Mutational analysis of a minibinder against a HipA N-terminal domain-containing protein

The starting design is a 93-residue minibinder that lays its second helix across a loop-rich surface of a HipA N-terminal domain-containing protein from Clostridium gasigenes. All structures and effects on binding described here are computed, and none has been tested experimentally.

Target sequence: MSKEYILKAKDVTLGIITYNEIEDRFSFGAINKKDNYRLYPVRFYGLEPLGTLNLDKIVTDDDIRCFLEDRTYPRNRQGLSEILRELNMQEWNLVDFCDKTRMINLMDYYWLARNEKELAHKFITRE

Starting design: SREEADALEALLQELAEILRAKYNVRAEIRRDEDPDDFTIEFSSEKSEEAAFNAARYGELFVYEYVRPRYPAFLNFIERGGRPSFRLSIRRRQ

Co-folded model of the target and the binder:
């Protein structure tokens, strides 16, 4: 059983984040990567020796988790219990945050859409 | 501290030398008015991709080896029709 999230930068589709519920593992498949080469999260690029940037890095579960965790409430946040209660969550859970918050962050325009036709202005109100 | 900033500057100079050679780009490092902050501008007259590759490499390098004390922010800029990328490196308090 798996869940799919469309990773967007504002209204540009970057790819699909897939969560495998059985293995508890994320994976990522890029869409139009060459056309959108500048738009991916920083951990979605690879460091290679002698200054080589790997644009074709296979994005790992750890890369995706780091990206997602950087945009959620930290586990040690003061007042976390009240935040979880308002979200109808019993405990800190990364996949539940994907479902309930769409991983919207005030510092950038990355977010998780449920389908390709969803538009950023319905979910991100700042200019 | 001044010692940490001097060490970071030396590291960024070495990184810039590698990236200049690898991507055939211009890299200009400056210490900003805040003495703990740095800016590197990468540019290429011929290849936006080369300038991007250099700049993104620098950003990822700082992210992997210097964060959380010095987060980095990458911005695209254009000067006189030449694509440039500004990597801003700011000390956290």
């Amino acid at each position: 059983m798996s869940k799919e999230y469309i990773l967007k930068a504002k209204d540009v589709t970057l790819g699909i984040i897939t969560y495998n519920e059985i293995e508890d593992r994320f994976s990522f498949g890029a869409i139009n990567k060459k056309d959108n080469y500048r738009l991916y999260p920083v951990r979605f690029y690879g460091l290679e020796p002698l200054g080589t940037l790997n644009l074709d890095k296979i994005v790992t579960d750890d890369d995706i988790r780091c990206f997602l965790e950087d945009r959620t409430y930290p586990r040690n946040r003061q007042g976390l219990s009240e935040i979880l209660r308002e979200l109808n969550m019993q405990e800190w859970n990364l996949v539940d945050f994907c479902d309930k918050t769409r991983m919207i962050n005030l510092m950038d325009y990355y977010w998780l859409a449920r389908n390709e036709k969803e538009l950023a202005h319905k979910f991100i109100t700042r200019e | 501290s001044r010692e940490e900033a001097d060490a970071l500057e030396a590291l960024l100079q070495e990184l810039a030398e590698i990236l200049r050679a690898k991507y055939n780009v211009r890299a200009e490092i400056r210490r900003d008015e805040d003495p703990d902050d740095f800016t590197i501008e990468f540019s290429s007259e011929k290849s936006e991709e080369a300038a991007f590759n250099a700049a993104r490499y620098g950003e990822l390098f700082v992210y992997e080896y210097v964060r959380p004390r010095y987060p980095a922010f990458l911005n695209f800029i254009e000067r006189g029709g030449r694509p440039s990328f500004r990597l801003s490196i700011r000390r956290r308090q």

At one end of helix 2, binder E48 forms a salt bridge with target R38, and binder F52 rests against target Y37 and R38. In the middle, binder N53, R56 and Y57 meet the target loop running from Y45 to L53, which helix 1 also reaches through I18, K22 and Y23. Farther along, binder E59, L60 and Y63 gather around target V42, and binder E64 pairs with target R43. Each round mutates the reference, meaning the best design so far.

1. N53I moves predicted binding upward. Both side chains lie against target L53, but isoleucine offers that leucine a hydrocarbon surface in place of a polar amide. This better match plausibly outweighs the loss of hydrogen bonds from binder R56 and Y63 to the target's R38 backbone and D70, respectively. The variant becomes the reference.

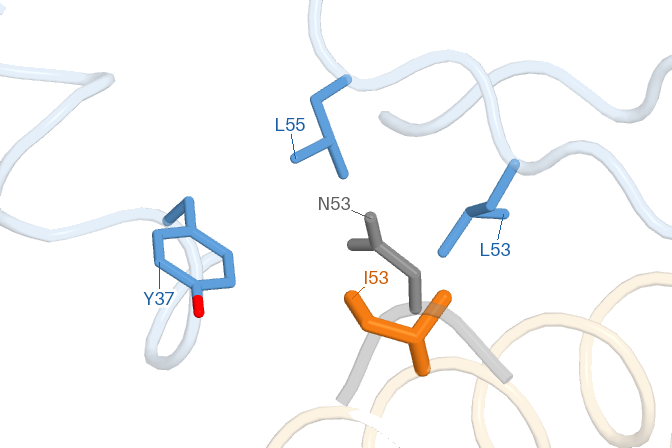
Binder N53I beside target Y37, L53 and L55, with the old side chain in gray, the new one in orange and target residues in blue. In every panel, a dashed line is a polar contact in that particular model; the discussion ignores those that don't recur across predictions.

2. If the binder takes on Y23M and Y57H, its engagement with the target is expected to be enhanced. In helix 1, M23 still touches target G51 but gives up the tyrosine's hydrogen bond to its backbone. In helix 2, H57 bonds to the backbone of target G51 and T52, where Y57 reached that of target E48, and lies against target L47, L50 and G51. The pose shifts, bringing binder F52 onto target L53 and binder I53 onto target T52. The smaller ring may fit this loop more closely, although neither mutation is tested alone. Both are carried forward.

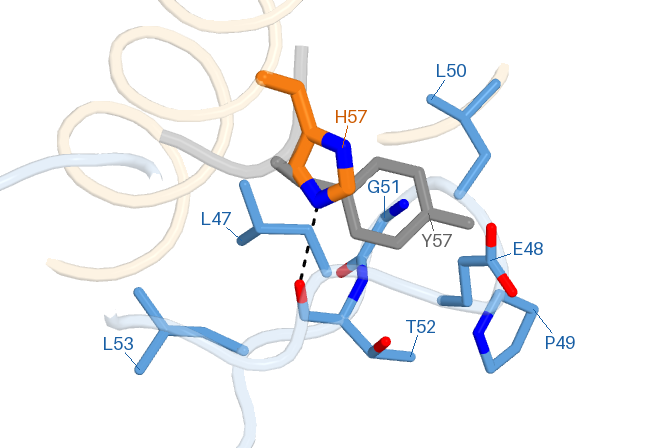
Binder Y57H with the target loop from L47 to L53.

3. Relative to the reference, the L11E, H57Y and R79I variant greatly reduces predicted binding. The restored tyrosine touches the same residues as histidine, but bonds to the backbone of target L47 instead of G51 and T52. Binder E48 also loses its salt bridge to target R38. This agrees with a preference for histidine, though binder E11 and I79, which make no lasting target contact, could contribute through the fold. None is kept.

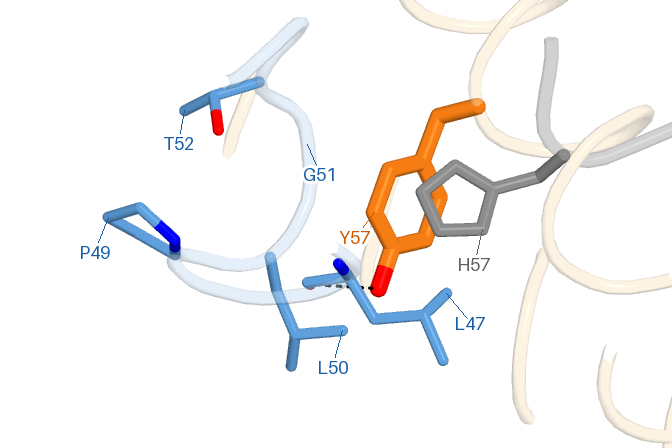
Binder H57Y with target L47, P49, L50, G51 and T52.

4. K22Y with F52L is computed to be strongly unfavorable. Binder Y22 keeps the lysine's contact with target L50, whereas binder L52 holds only target R38, letting go of Y37 and L53. The salt bridge from binder E48 disappears too. Leucine probably cannot span the patch that the aromatic ring covers, but its effect is inseparable from that of K22Y. The reference stands.

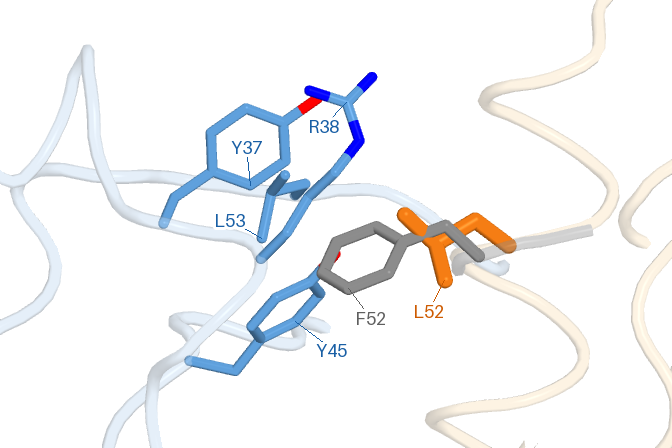
Binder F52L with target Y37, R38, Y45 and L53.

5. E59L and I77E send predicted binding downward. Binder L59 still meets target V42, while in strand 3, E77 loses the isoleucine's glancing contact with target M107. Binder F73 gains a contact with that methionine, and binder I53 parts from target T52. These small changes do not clearly explain the decline, and both mutations are dropped.

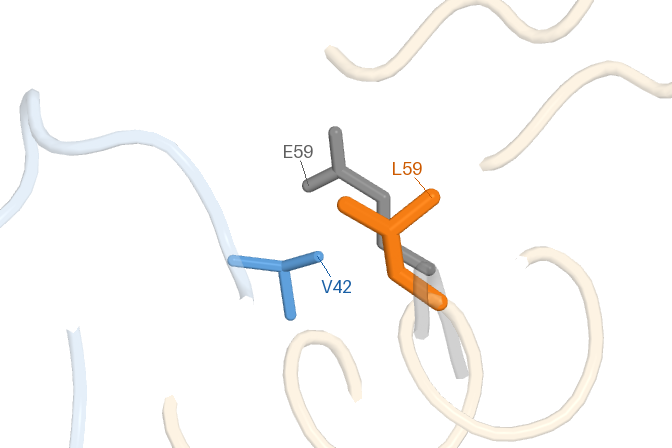
Binder E59L beside target V42.

6. With E49D and R82P, engagement is expected to be roughly preserved. In the reference, binder E49 lies against target Y37, hydrogen-bonds to it and forms a salt bridge with target R38. The shorter aspartate keeps both polar interactions without the packing, and P82, in a binder loop, just grazes target R38. With no clear gain, the reference is unchanged.

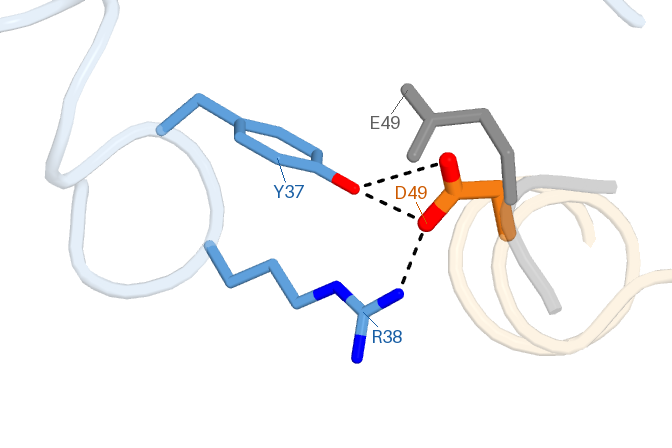
Binder E49D with target Y37 and R38.

7. The K22I variant reduces modelled binding. Isoleucine maintains the contact with target L50, yet binder I53 leaves target T52 and binder E64 loses its salt bridge to target R43. A branched side chain in helix 1 may alter how helix 2 is seated, even when its own hydrophobic partner looks suitable. K22 is retained.

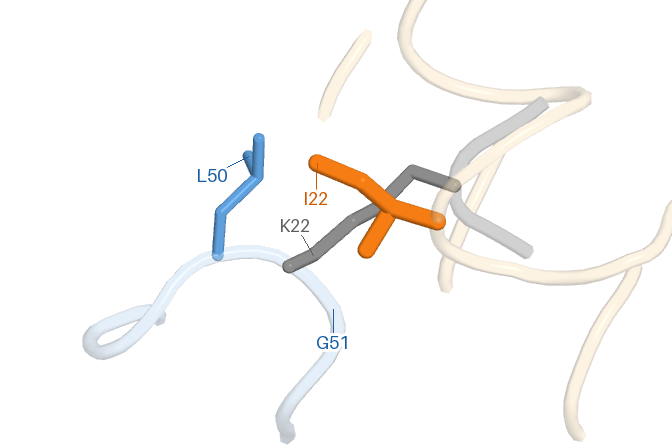
Binder K22I with target L50 and G51.

8. E49D on its own is predicted to be highly unfavorable. The variant cannot be placed reliably on the target, so the fate of the glutamate's bonds to target Y37 and R38 is unknown. Shorter reach is not a sufficient explanation, because aspartate makes both bonds alongside R82P in round 6, and the contacts do not show why that pairing is tolerated. The mutation is discarded.

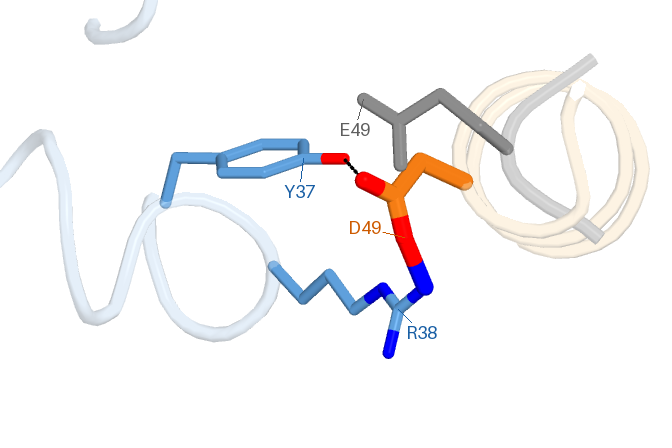
Binder E49D shown against target Y37 and R38.

9. F52Q and L60Y drive predicted binding sharply downward, leaving no dependable model of the complex. In the reference, binder F52 covers target Y37, R38 and L53, and binder L60 sits against target L47. A polar amide may fail to replace the ring, or tyrosine may crowd the leucine's site. Neither is adopted.

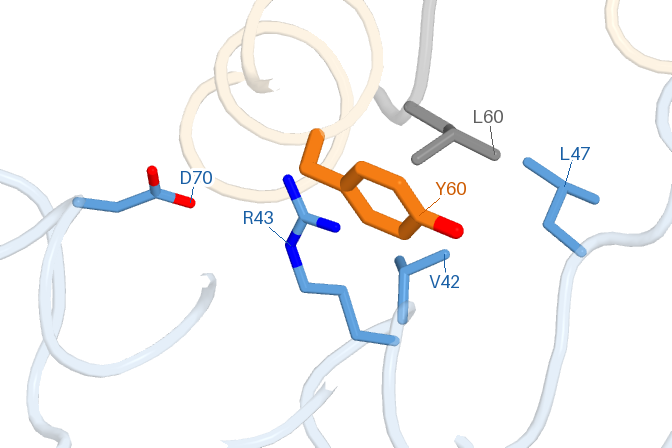
Binder L60Y with target V42, R43, L47 and D70.

10. If the binder acquires L19R, E59F and I77A, its engagement is expected to be severely impaired. The original residues lie at the margin of target L50, against V42 and at the edge of M107, respectively. Arginine could disturb hydrophobic packing around helix 1, but with no trustworthy pose the cause remains open. The reference is kept.

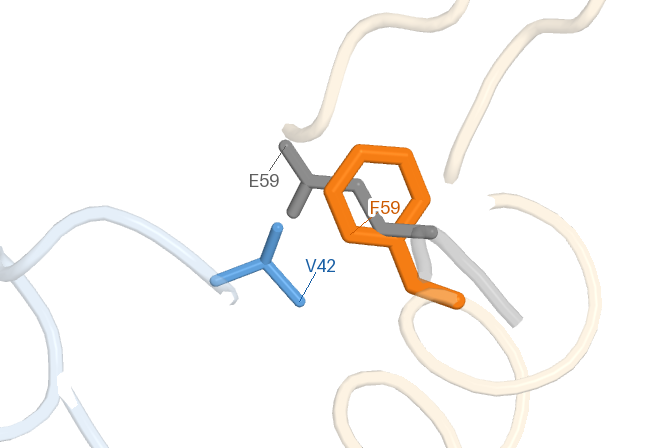
Binder E59F beside target V42.

11. The K22L variant greatly reduces computed binding. Leucine leaves target L50 and only brushes P49, while binder H57 also loses target L50 and binder E49 loses target Y37. Taken with K22I, this suggests that lysine's long, flexible side chain suits the edge of the loop better than a branched hydrocarbon does. Lysine stays.

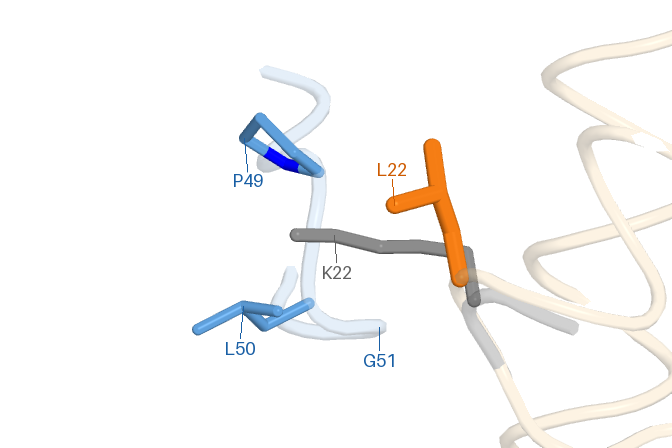
Binder K22L with target P49, L50 and G51.

12. F52E, Y63K and R67Y together are strongly unfavorable in the prediction, and no credible binding arrangement emerges. They remove the ring at binder position 52, the tyrosine that meets target V42 and D70, and the arginine that bonds to both the backbone and the carboxylate of target D70. Any of these losses could matter, and all three mutations are set aside.

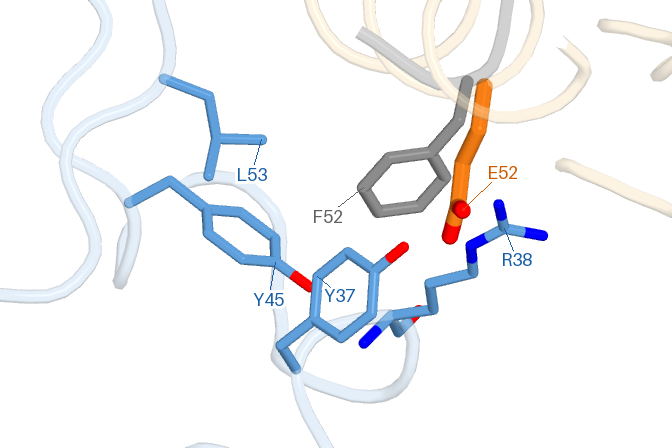
Binder F52E, overlaid on the reference pose, with target Y37, R38, Y45 and L53.

13. E49D, E64R and R67L take predicted binding steeply downward, again without a reliable pose. Binder R64 puts a positive charge where glutamate paired with target R43, and binder L67 cannot form a salt bridge with target D70. Charge mismatch is a reasonable inference, but E49D alone also produces a large decline. The reference stands.

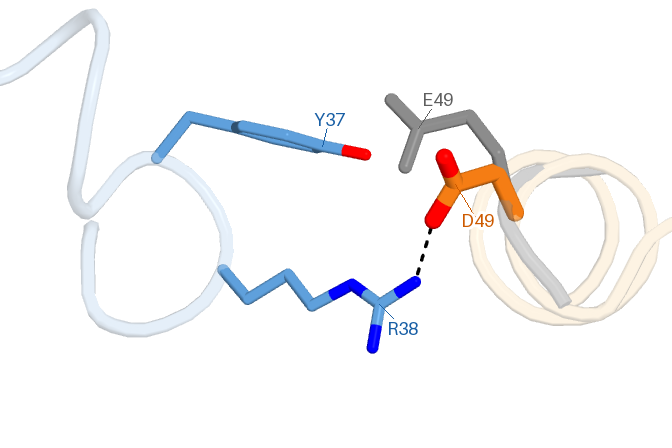
Binder E49D near target Y37 and R38.

14. With E48Y, I53V and N75V, engagement is expected to be badly impaired. Tyrosine removes a charge that pairs with target R38, binder V53 offers less surface to target T52 and L53, and binder V75 replaces a residue at the fringe of target M107. The variant's placement is too uncertain to distinguish among these possible causes, and it is not kept.

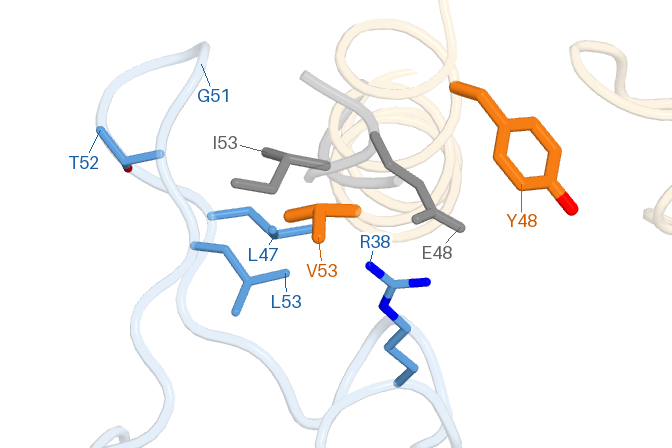
Binder I53V and E48Y, overlaid on the reference pose, with target R38, L47, G51, T52 and L53.

15. The M23T and E49W variant reduces predicted binding. Binder T23 preserves the contact with target G51. Binder W49 spreads over target Y37, L53 and L55, but sacrifices the hydrogen bond to Y37 and the salt bridge to R38, and binder R79 now brings a like charge close to that arginine. The added packing seems not to repay the electrostatic cost, though threonine may share responsibility. Both are dropped.

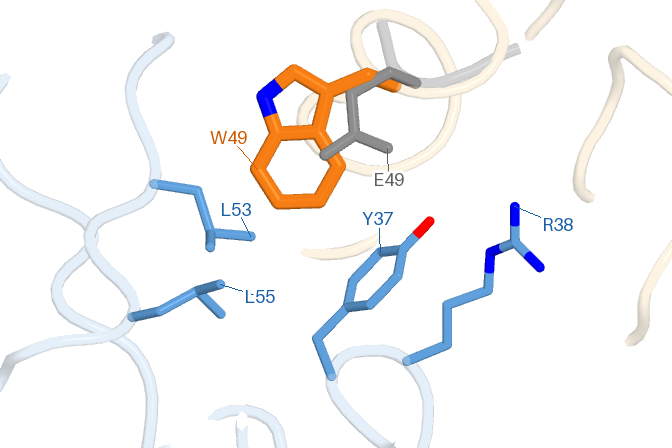
Binder E49W with target Y37, R38, L53 and L55.

16. E59D is computed to be highly unfavorable, with no well-defined complex. The charge is unchanged, so glutamate's extra methylene may be needed to reach target V42, or aspartate's lower helix propensity may unsettle helix 2. E59 is retained.

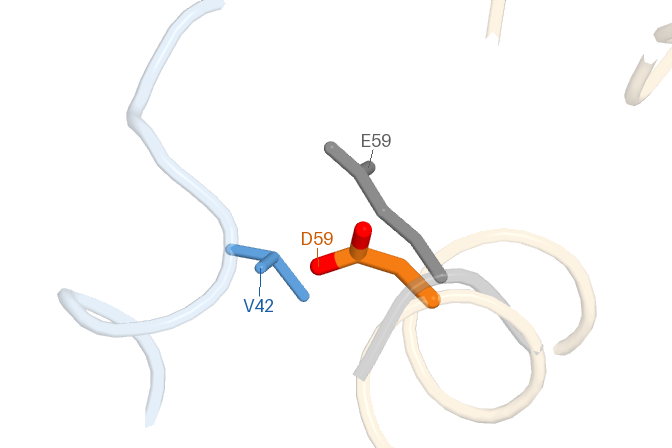
Binder E59D, overlaid on the reference pose, beside target V42.

17. Y63L, E64D and N75Q move predicted binding upward. Binder L63 rests on target R43 where tyrosine met V42 and D70, binder L60 joins it there, and binder D64 maintains the salt bridge to the same arginine. In strand 3, the longer Q75 turns a marginal contact with target M107 into a full one, joined by binder F73 and R90. Closer packing around these two target residues probably underlies the gain, although no single mutation can be credited. All three are carried forward.

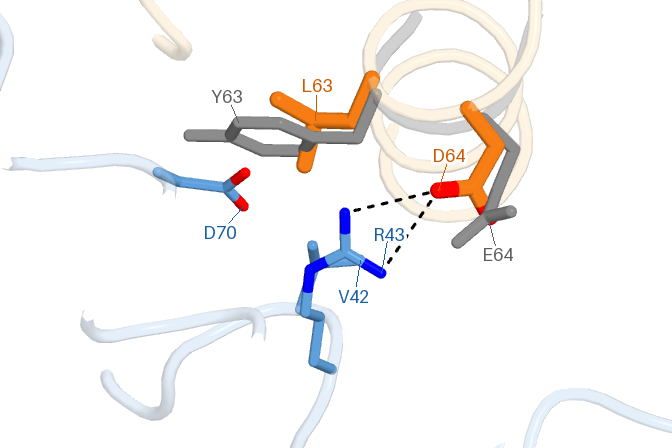
Binder Y63L and E64D with target V42, R43 and D70.

The best design overall is that of round 17, which carries Y23M, N53I, Y57H, Y63L, E64D and N75Q. Its predicted binding is far better than that of the starting design, and its interface is modelled with confidence.

Final design: SREEADALEALLQELAEILRAKMNVRAEIRRDEDPDDFTIEFSSEKSEEAAFIAARHGELFVLDYVRPRYPAFLQFIERGGRPSFRLSIRRRQ

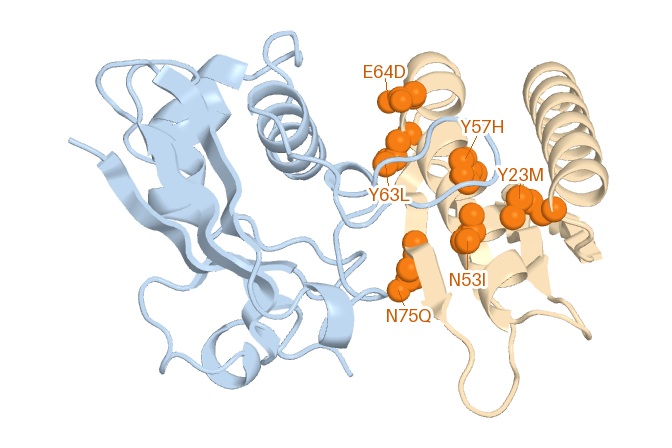
The final complex, with the target in pale blue, the binder in pale orange and side chains that differ from the starting design as orange spheres.

The predictions favor a binding helix with a largely hydrophobic middle and acidic residues toward both ends. Target Y37 and R38 are best met by an aromatic F52 flanked by E48 and E49, with binder E78 adding a further salt bridge. The target's L47 to L53 loop favors nonpolar binder I53 and L60, a compact backbone-bonding H57, and K22 and M23 from helix 1. Target V42 is served by binder E59, target R43 by binder leucines at 60 and 63 and an acid at 64, and target M107 by binder F73, Q75 and R90.

Single mutations give the clearest support to isoleucine at binder position 53, lysine at 22 and glutamate at 59, as well as glutamate at 49, where aspartate is tolerated only alongside R82P. The combined mutations argue, less directly, against replacing the ring at 52, returning to tyrosine at 57, or removing or reversing the charges that face the target's arginines. Added hydrophobic surface is favored at binder position 53, but not in the variants that trade K22, E49 or E59 to obtain it.